Substitutions in a minibinder against transcription factor E

The binder covered a mostly helical surface of transcription factor E from the TACK group of archaea, where lysines and arginines lie among leucines, valines and isoleucines. The 63-residue binder met it mainly through its first and third helices. Every structure and binding outcome described here was predicted by computation, and none was measured.

Target sequence: MMYYDKESIEVLLRLILELCGEDAVKVVKVLLNEAEANDDTLAEKSGMRLNQVRRVLYDLLDKQLVVYKRDVDKERGYYIYTWSLNREGLREIIRERKRLVLARLKERLQYEEQNMFFACPNGCIKRMTFDKAMEQQFKCPLCGSMLQNFDNSKILNKLRLKIESLERDLAHR

Starting binder: NDEEDDEYEFLEMMAEYFAKEEGGTKEEVKEAKDLVKALKKGESVKKFPKLPFYFWIMILKNL

Modelled complex:
């Protein structure tokens, strides 16, 4: 399992876009490269104004997507803030989204297992369930051809493989 | 190839399913399916909206 490959970064950045918007994506990209940074460095490297960066950082903080360290300049007594990604929090948000996908896959698998499907041999319409086909006397509503059994074994196999793969993924982290 | 085509057909089916189950409008369902088509072609996805189904589709794609 590679959280740091290109695909994992794409998923993370899309999550940030969904939760916090485009400006947040810019800031997170810098934090991915720099590991940690103060707000001035984030503004410089993201090309954003300092006030924009600060608003983004506090939005990310409120959603537990970043953390900070606060240090005191020993001689001057003012605070220095250093920001970084909350990698544990991000991983947990991703895992929760994965659990939702798993639930939907299992629901769809049950639907596919519990039904028989029929389709027009001429491709006029998408498949329909047995019950709907029976309502139409097994005739295509567009061309009148007899509807034929649609073999959903490919769909069943794919659903089962994806469920197994996702269960393994969630078991590891 | 046939395995890749089967994969994207499955992803498109699931994109439609996810969008509908999340209460998506007809436009949102179409956008979710168009996202899968763009991914198959290797096209830019900048124009797609901030949709939860993007995240869900990418999870499935990366399995």
């Amino acid at each position: 399992m590679m959280y740091y490959d290109k695909e994992s970064i794409e998923v993370l950045l899309r999550l940030i876009l969904e939760l916090c918007g485009e400006d947040a994506v810019k800031v997170v990209k810098v934090l991915l490269n720099e590991a940690e940074a103060n707000d001035d460095t984030l503004a410089e490297k993201s090309g954003m104004r300092l006030n924009q960066v600060r608003r983004v950082l506090y939005d990310l903080l409120d959603k537990q997507l970043v953390v900070y360290k606060r240090d005191v300049d020993k001689e001057r007594g003012y605070y220095i803030y250093t920001w970084s990604l909350n990698r544990e929090g991000l991983r947990e948000i991703i895992r929760e989204r994965k659990r939702l996908v798993l639930a939907r896959l299992k629901e769809r698998l049950q639907y596919e297992e519990q039904n028989m499907f029929f389709a027009c041999p001429n491709g006029c319409i998408k498949r329909m369930t047995f019950d709907k086909a029976m309502e139409q006397q097994f005739k295509c509503p567009l061309c009148g051809s007899m509807l034929q059994n649609f073999d959903n074994s490919k769909i069943l196999n794919k659903l089962r493989l994806k469920i197994e793969s996702l269960e393994r993924d969630l078991a590891h982290r | 190839n046939d395995e890749e085509d089967d994969e994207y057909e499955f992803l498109e089916m699931m994109a439609e399913y996810f969008a509908k189950e999340e209460g998506g409008t007809k436009e949102e369902v179409k956008e979710a399916k168009d996202l899968v088509k763009a991914l198959k072609k290797g096209e830019s996805v900048k124009k797609f909206p901030k949709l939860p189904f993007y995240f869900w589709i990418m999870i499935l794609k990366n399995l």

Each design was made from the template, meaning the best binder so far, and compared with it. Substituted residues belong to the binder, and their contact partners to the target.

Design 1 put leucine in place of Pro52, a loop residue with no steady partner, and tryptophan in place of Phe55, which lay against Val11, Ile94 and Arg97 from helix 3. It ranked about level with the template. Leu52 grazed Glu18 and Trp55 met Leu15, Arg97 and Leu100, apparently an even exchange of contacts.

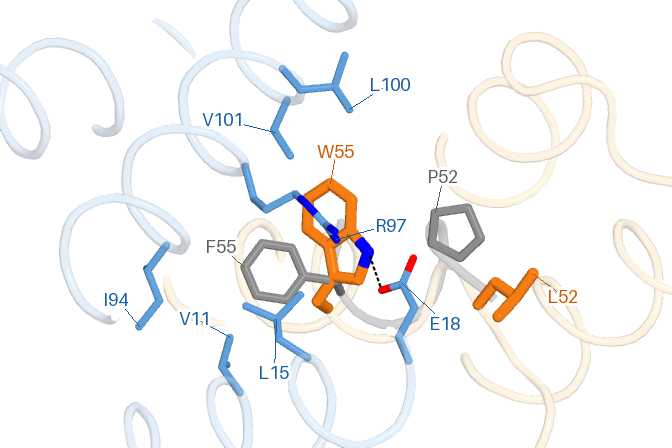
Leucine in place of Pro52 and tryptophan in place of Phe55, with old side chains gray, new ones orange and target residues, including Leu15, Glu18 and Arg97, blue. Only one of the repeated predictions is pictured each time, with dashes for its possible hydrogen bonds; the discussion ignores those that don't recur across predictions.

Design 2 had proline in place of Glu22, which formed a salt bridge from helix 1 to Arg104, and glycine in place of Asn62, which touched target Glu7 from helix 3. The predicted loss was large. The bridge vanished, Gly62 only brushed Lys162, and the binder shifted. Both new residues tend to destabilize helices, which may have contributed.

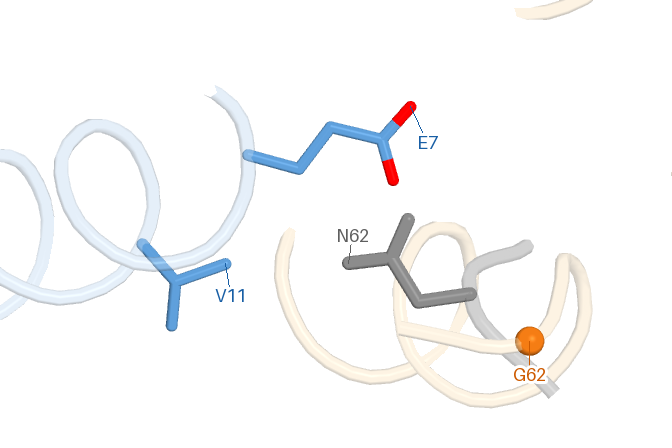
Glycine in place of Asn62, near target Glu7 and Val11.

Design 3 combined asparagine in place of Phe10, whose ring reached from helix 1 to Lys158, Leu159 and Lys162, with leucine in place of Phe55, beside Val11, Ile94 and Arg97. It was far inferior by the score. No reliable pose emerged, so lost nonpolar packing was only a possible cause.

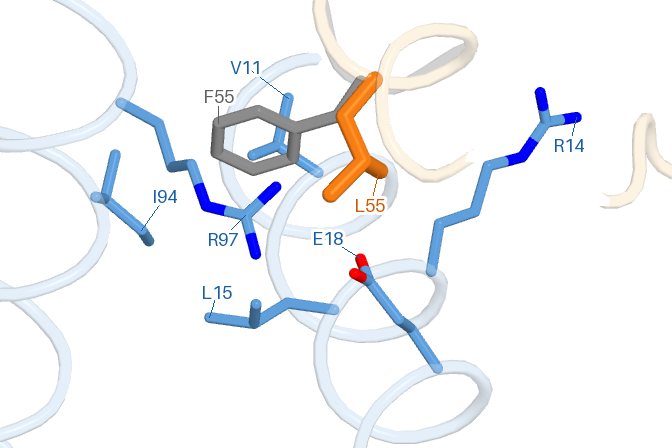
Leucine in place of Phe55, near target Val11, Ile94 and Arg97.

Design 4 placed tyrosine in place of Phe10, on that same Leu159 patch, and glutamine in place of Glu21, which rested on Arg104 from helix 1, near the like-charged Glu107. It ranked far lower. Both new residues kept the old packing partners, so the contacts did not explain the result, though burying a tyrosine hydroxyl can be costly.

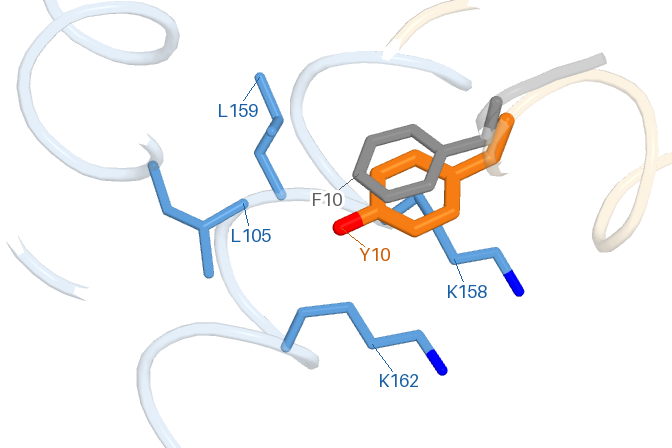
Tyrosine in place of Phe10, near target Lys158, Leu159 and Lys162.

Design 5 altered the loop before helix 3, with phenylalanine in place of Pro49 and asparagine in place of Leu51. Both old residues had grazed Arg14, and Leu51 also Glu18. This brought a predicted gain, and the design became the template. Phe49 covered Leu13, Arg14 and Leu17, both new residues hydrogen-bonded to Arg14 through their backbones, and binder Lys50 formed a salt bridge with target Glu22. The better-seated loop probably helped, although neither substitution was tested alone.

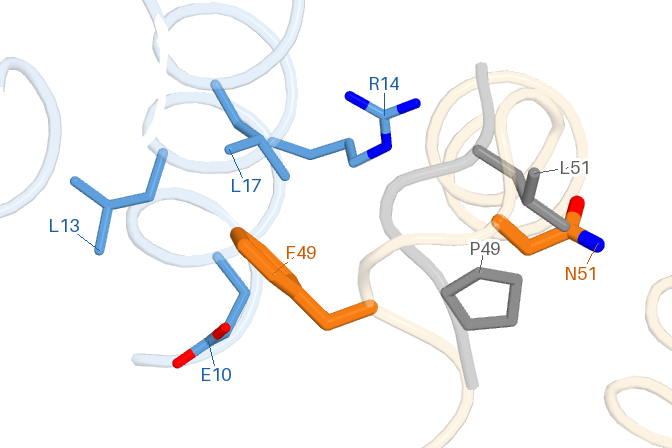
Phenylalanine in place of Pro49 and asparagine in place of Leu51, near target Leu13, Arg14 and Leu17, with the old binder overlaid on the new pose.

Design 6 carried glutamine in place of Lys33, in helix 2 near the like-charged Lys126, and aspartate in place of Pro52, which lightly touched Arg14. It ranked lower. Gln33 had no steady partner and Asp52 paired with Arg14, while binder Glu21 lost a salt bridge to Arg104. The new charge pair may not have repaid that loss or the loss of proline's rigidity.

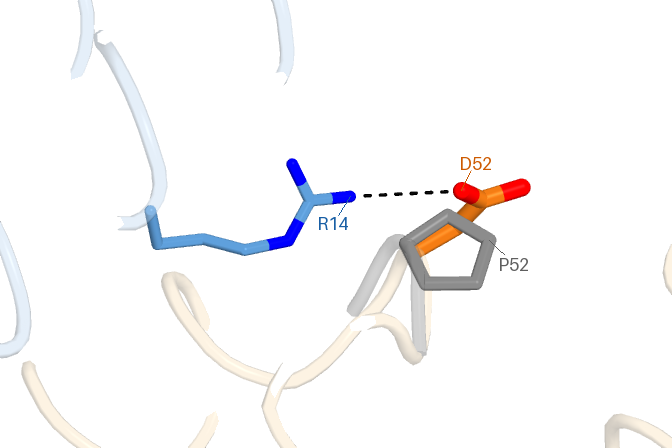
Aspartate in place of Pro52, beside target Arg14.

Design 7 introduced glutamine in place of Phe18, which leaned on Arg104 and Leu105 from helix 1, and tryptophan in place of Phe49, over Leu13, Arg14 and Leu17. Superior by the score, it became the template. Gln18 hydrogen-bonded to Arg104, and Trp49 extended the loop's packing to Glu10 and Val25. The broader ring was a plausible contributor, but its effect was not isolated.

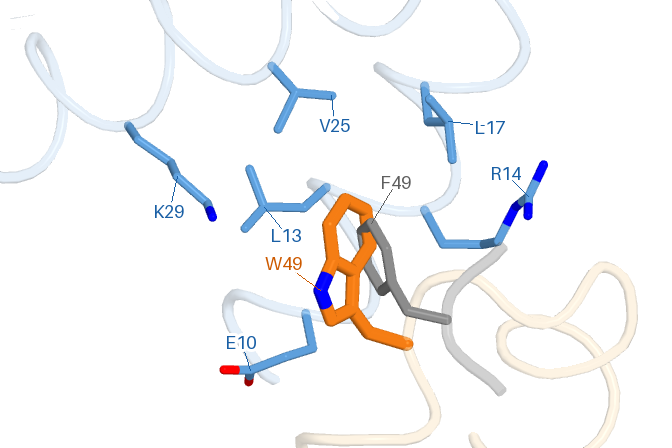
Tryptophan in place of Phe49, near target Glu10, Leu13, Arg14, Leu17 and Val25.

Design 8 returned phenylalanine in place of Gln18, the hydrogen-bond partner of Arg104, and put proline in place of Phe55, then touching Val11, Leu15, Ile94, Arg97 and Val101. It ranked higher and was carried forward as the template. Phe18 lay against Arg104, Pro55 met Arg14 and Leu15, and binder Tyr17 gained a hydrogen bond to Glu107. Proline can suit the first turn of a helix, and the pair may have let both contact helices settle better.

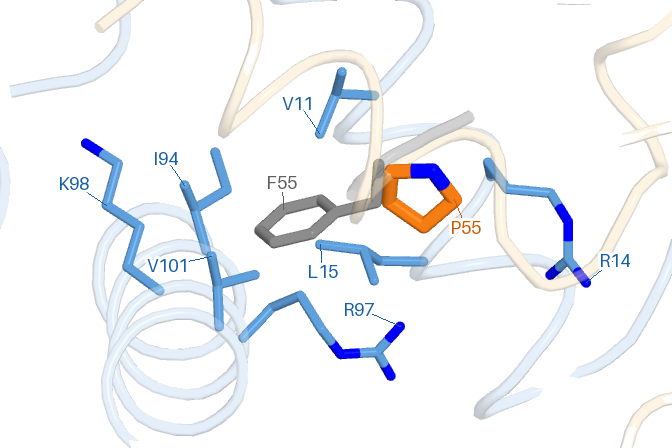
Proline in place of Phe55, near target Val11, Arg14, Leu15 and Arg97.

Design 9 used tryptophan in place of Tyr17, which contacted Arg104, Glu107 and Arg108 from helix 1, and proline in place of Trp49, which covered the Leu13 patch and hydrogen-bonded to Glu10 and Arg14. A predicted loss followed. Trp17 additionally reached Tyr111, but Pro49 only skimmed Arg14 and Leu17. Uncovering the patch may have outweighed the added contact.

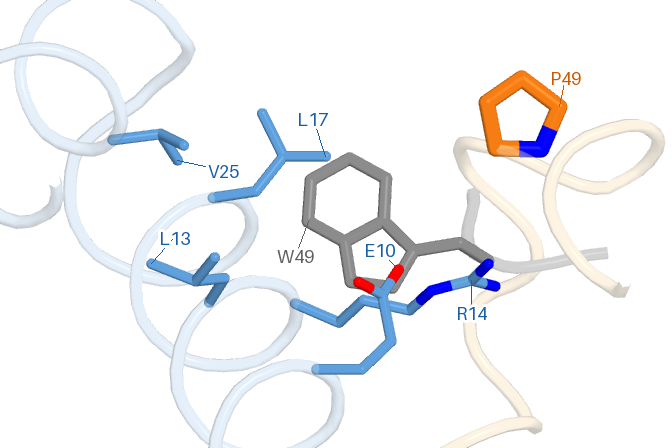
Proline in place of Trp49, near target Leu13, Arg14 and Leu17.

Design 10 changed helix 1, with isoleucine in place of Leu11, which had no steady partner, and methionine in place of Phe18, against Arg104. The ranking was essentially unchanged. Ile11 stayed off the target and Met18 still met Arg104, suggesting that this contact did not require a ring.

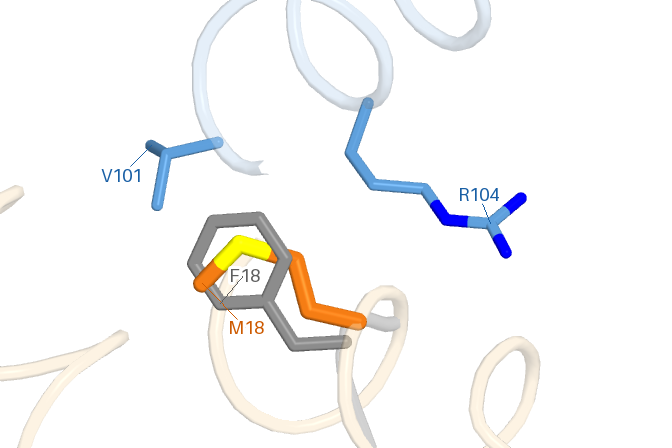
Methionine in place of Phe18, near target Val101 and Arg104.

Design 11 had glutamine in place of Lys50, which engaged target Arg14 and Glu22, and methionine in place of Leu60, which met Leu105 and Lys162 from helix 3. It roughly tied with the template. Gln50 lost the salt bridge but kept the backbone bond to Arg14, and Met60 lay against Val101 and Leu105. The bridge appeared dispensable in this combination.

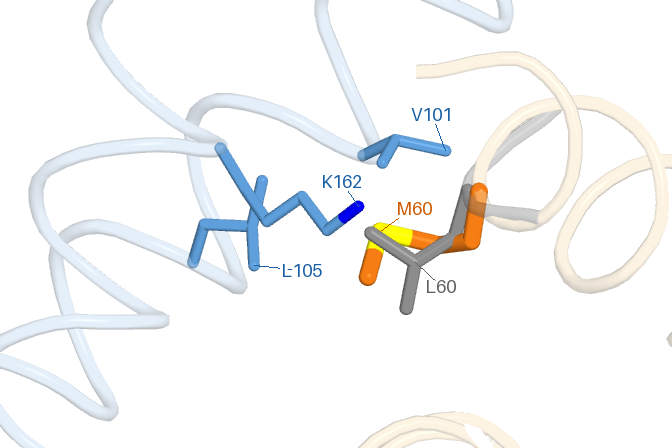
Methionine in place of Leu60, near target Val101, Leu105 and Lys162.

Design 12 paired methionine in place of Trp49, on the Leu13 patch, with phenylalanine in place of Trp56, which spanned Arg97, Leu100, Val101 and Arg104 from helix 3. It was inferior by the score. Met49 retained only Glu10 packing and the backbone bond to Arg14, and Phe56 only Val101. Reduced coverage at either site or both was the likely cost.

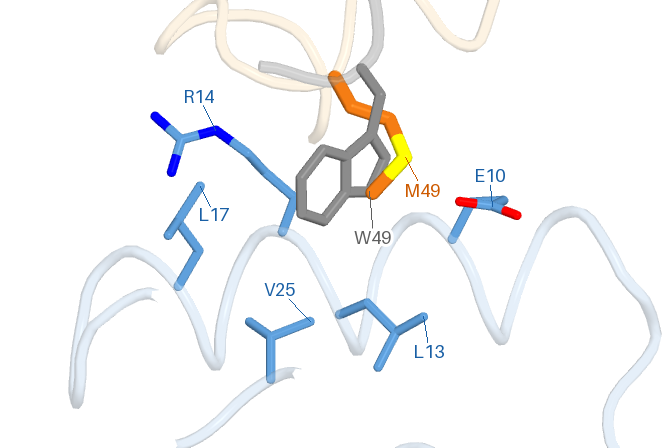
Methionine in place of Trp49, near target Glu10, Leu13 and Arg14.

Design 13 put tyrosine in place of Phe18, on Arg104, and arginine in place of Tyr54, which rested on Glu10 and Val11 from helix 3. The result was a large predicted loss. Tyr18 kept its partner, while Arg54 formed a salt bridge with Glu10 and binder Trp49 lost its hydrogen bonds to that residue. Competition for Glu10, lost packing or the added hydroxyl could each have been responsible.

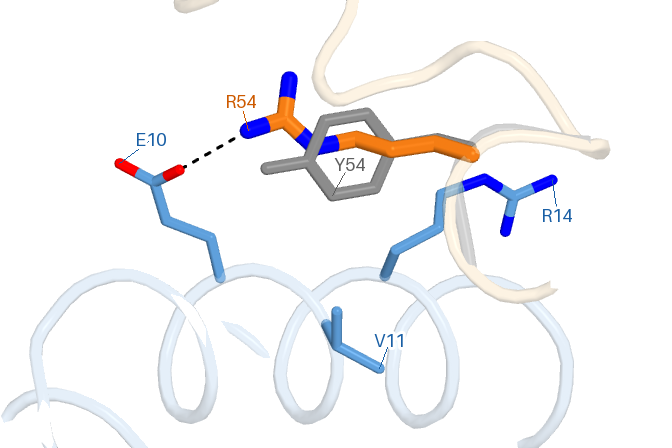
Arginine in place of Tyr54, near target Glu10, Val11 and Arg14.

Design 14 carried phenylalanine in place of Leu60, against Leu105 and Lys162, and isoleucine in place of Leu63, the terminal residue on Lys162, Ser165 and Leu166. Neither a clear gain nor a clear loss was predicted. Both positions kept their partners, with Ile63 now holding Ser165 by a backbone hydrogen bond, so this region seemed to accept different nonpolar shapes.

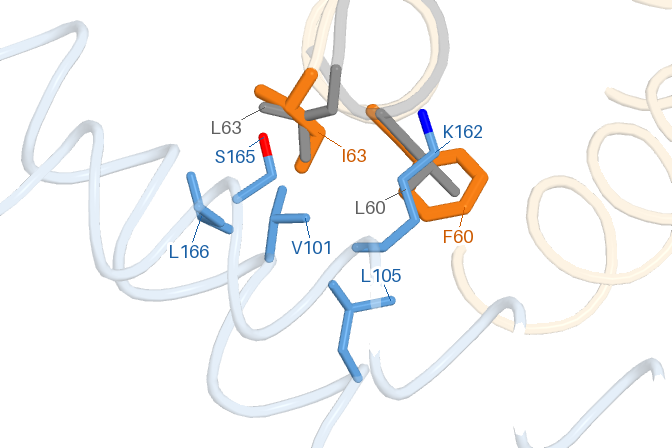
Phenylalanine in place of Leu60 and isoleucine in place of Leu63, near target Leu105, Lys162, Ser165 and Leu166.

Design 15 tried lysine in place of Glu21, salt-bridged to Arg104 near Glu107, and leucine in place of Trp49, on the Leu13 patch. It ranked about the same as the template. Lys21 still lay against Arg104, while Leu49 touched only Glu10. The thinner contacts did not explain the tie, though relief of repulsion from Glu107 might have offset them.

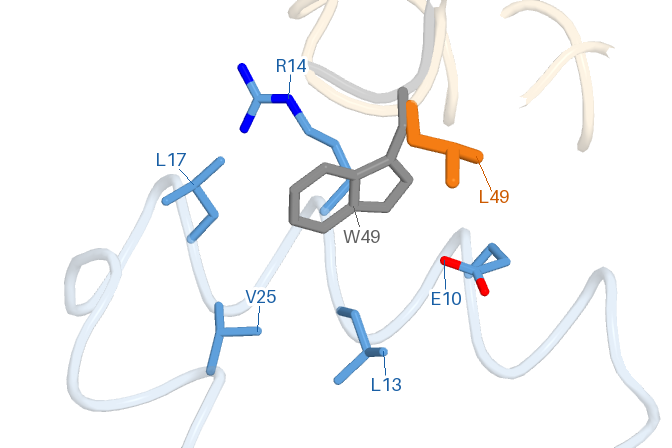
Leucine in place of Trp49, near target Glu10, Leu13 and Leu17.

Design 16 combined serine in place of Glu21, the partner of Arg104, with lysine in place of Leu60, against Leu105 and Lys162. It ranked far lower, and the binder could not be placed with confidence. Since methionine and phenylalanine had been tolerated at position 60, a positive charge at this nonpolar contact beside Lys162 was a reasonable suspect, although serine could not be excluded.

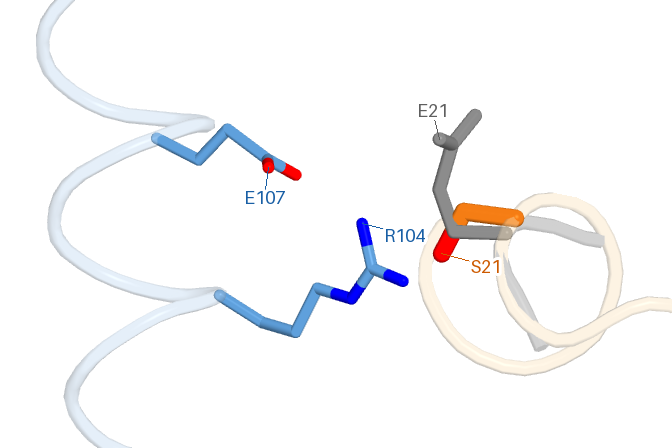
Serine in place of Glu21, near target Arg104 and Glu107, with the variant overlaid on the template's pose.

Design 8 was the best overall, ranking far higher than the start with a confidently predicted interface. It carried tryptophan in place of Pro49, asparagine in place of Leu51 and proline in place of Phe55.

Final binder: NDEEDDEYEFLEMMAEYFAKEEGGTKEEVKEAKDLVKALKKGESVKKFWKNPFYPWIMILKNL

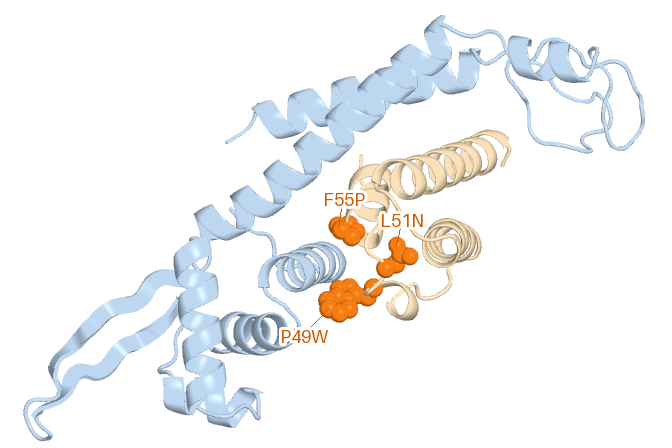
The final complex, with the target pale blue, the binder pale orange and side chains that differ from the start as orange spheres.

The predictions favored a binder whose loop lay on the target's Leu13, Arg14 and Leu17, with a large aromatic residue at 49 and backbone hydrogen bonds to Arg14 from positions 49 to 51, although leucine at 49 was tolerated alongside lysine at 21. On helix 3 they favored Tyr54, a compact Pro55 and a broad Trp56, followed by nonpolar residues at 60 and 63. On helix 1 they favored Phe10 against target Leu159, Tyr17 and phenylalanine or methionine at 18 against target Arg104, and an acidic residue at 22 facing that arginine. The salt bridges from binder Asp6 and Glu7 to target lysines were present in the best design but never tested.

The predictions disfavored designs with a polar group at 10, proline at 22 or 49, aspartate at 52, a positive charge at 54 or 60, a smaller ring at 56, or glycine at 62. Because the substitutions came in pairs, each of these single-position preferences remains an inference.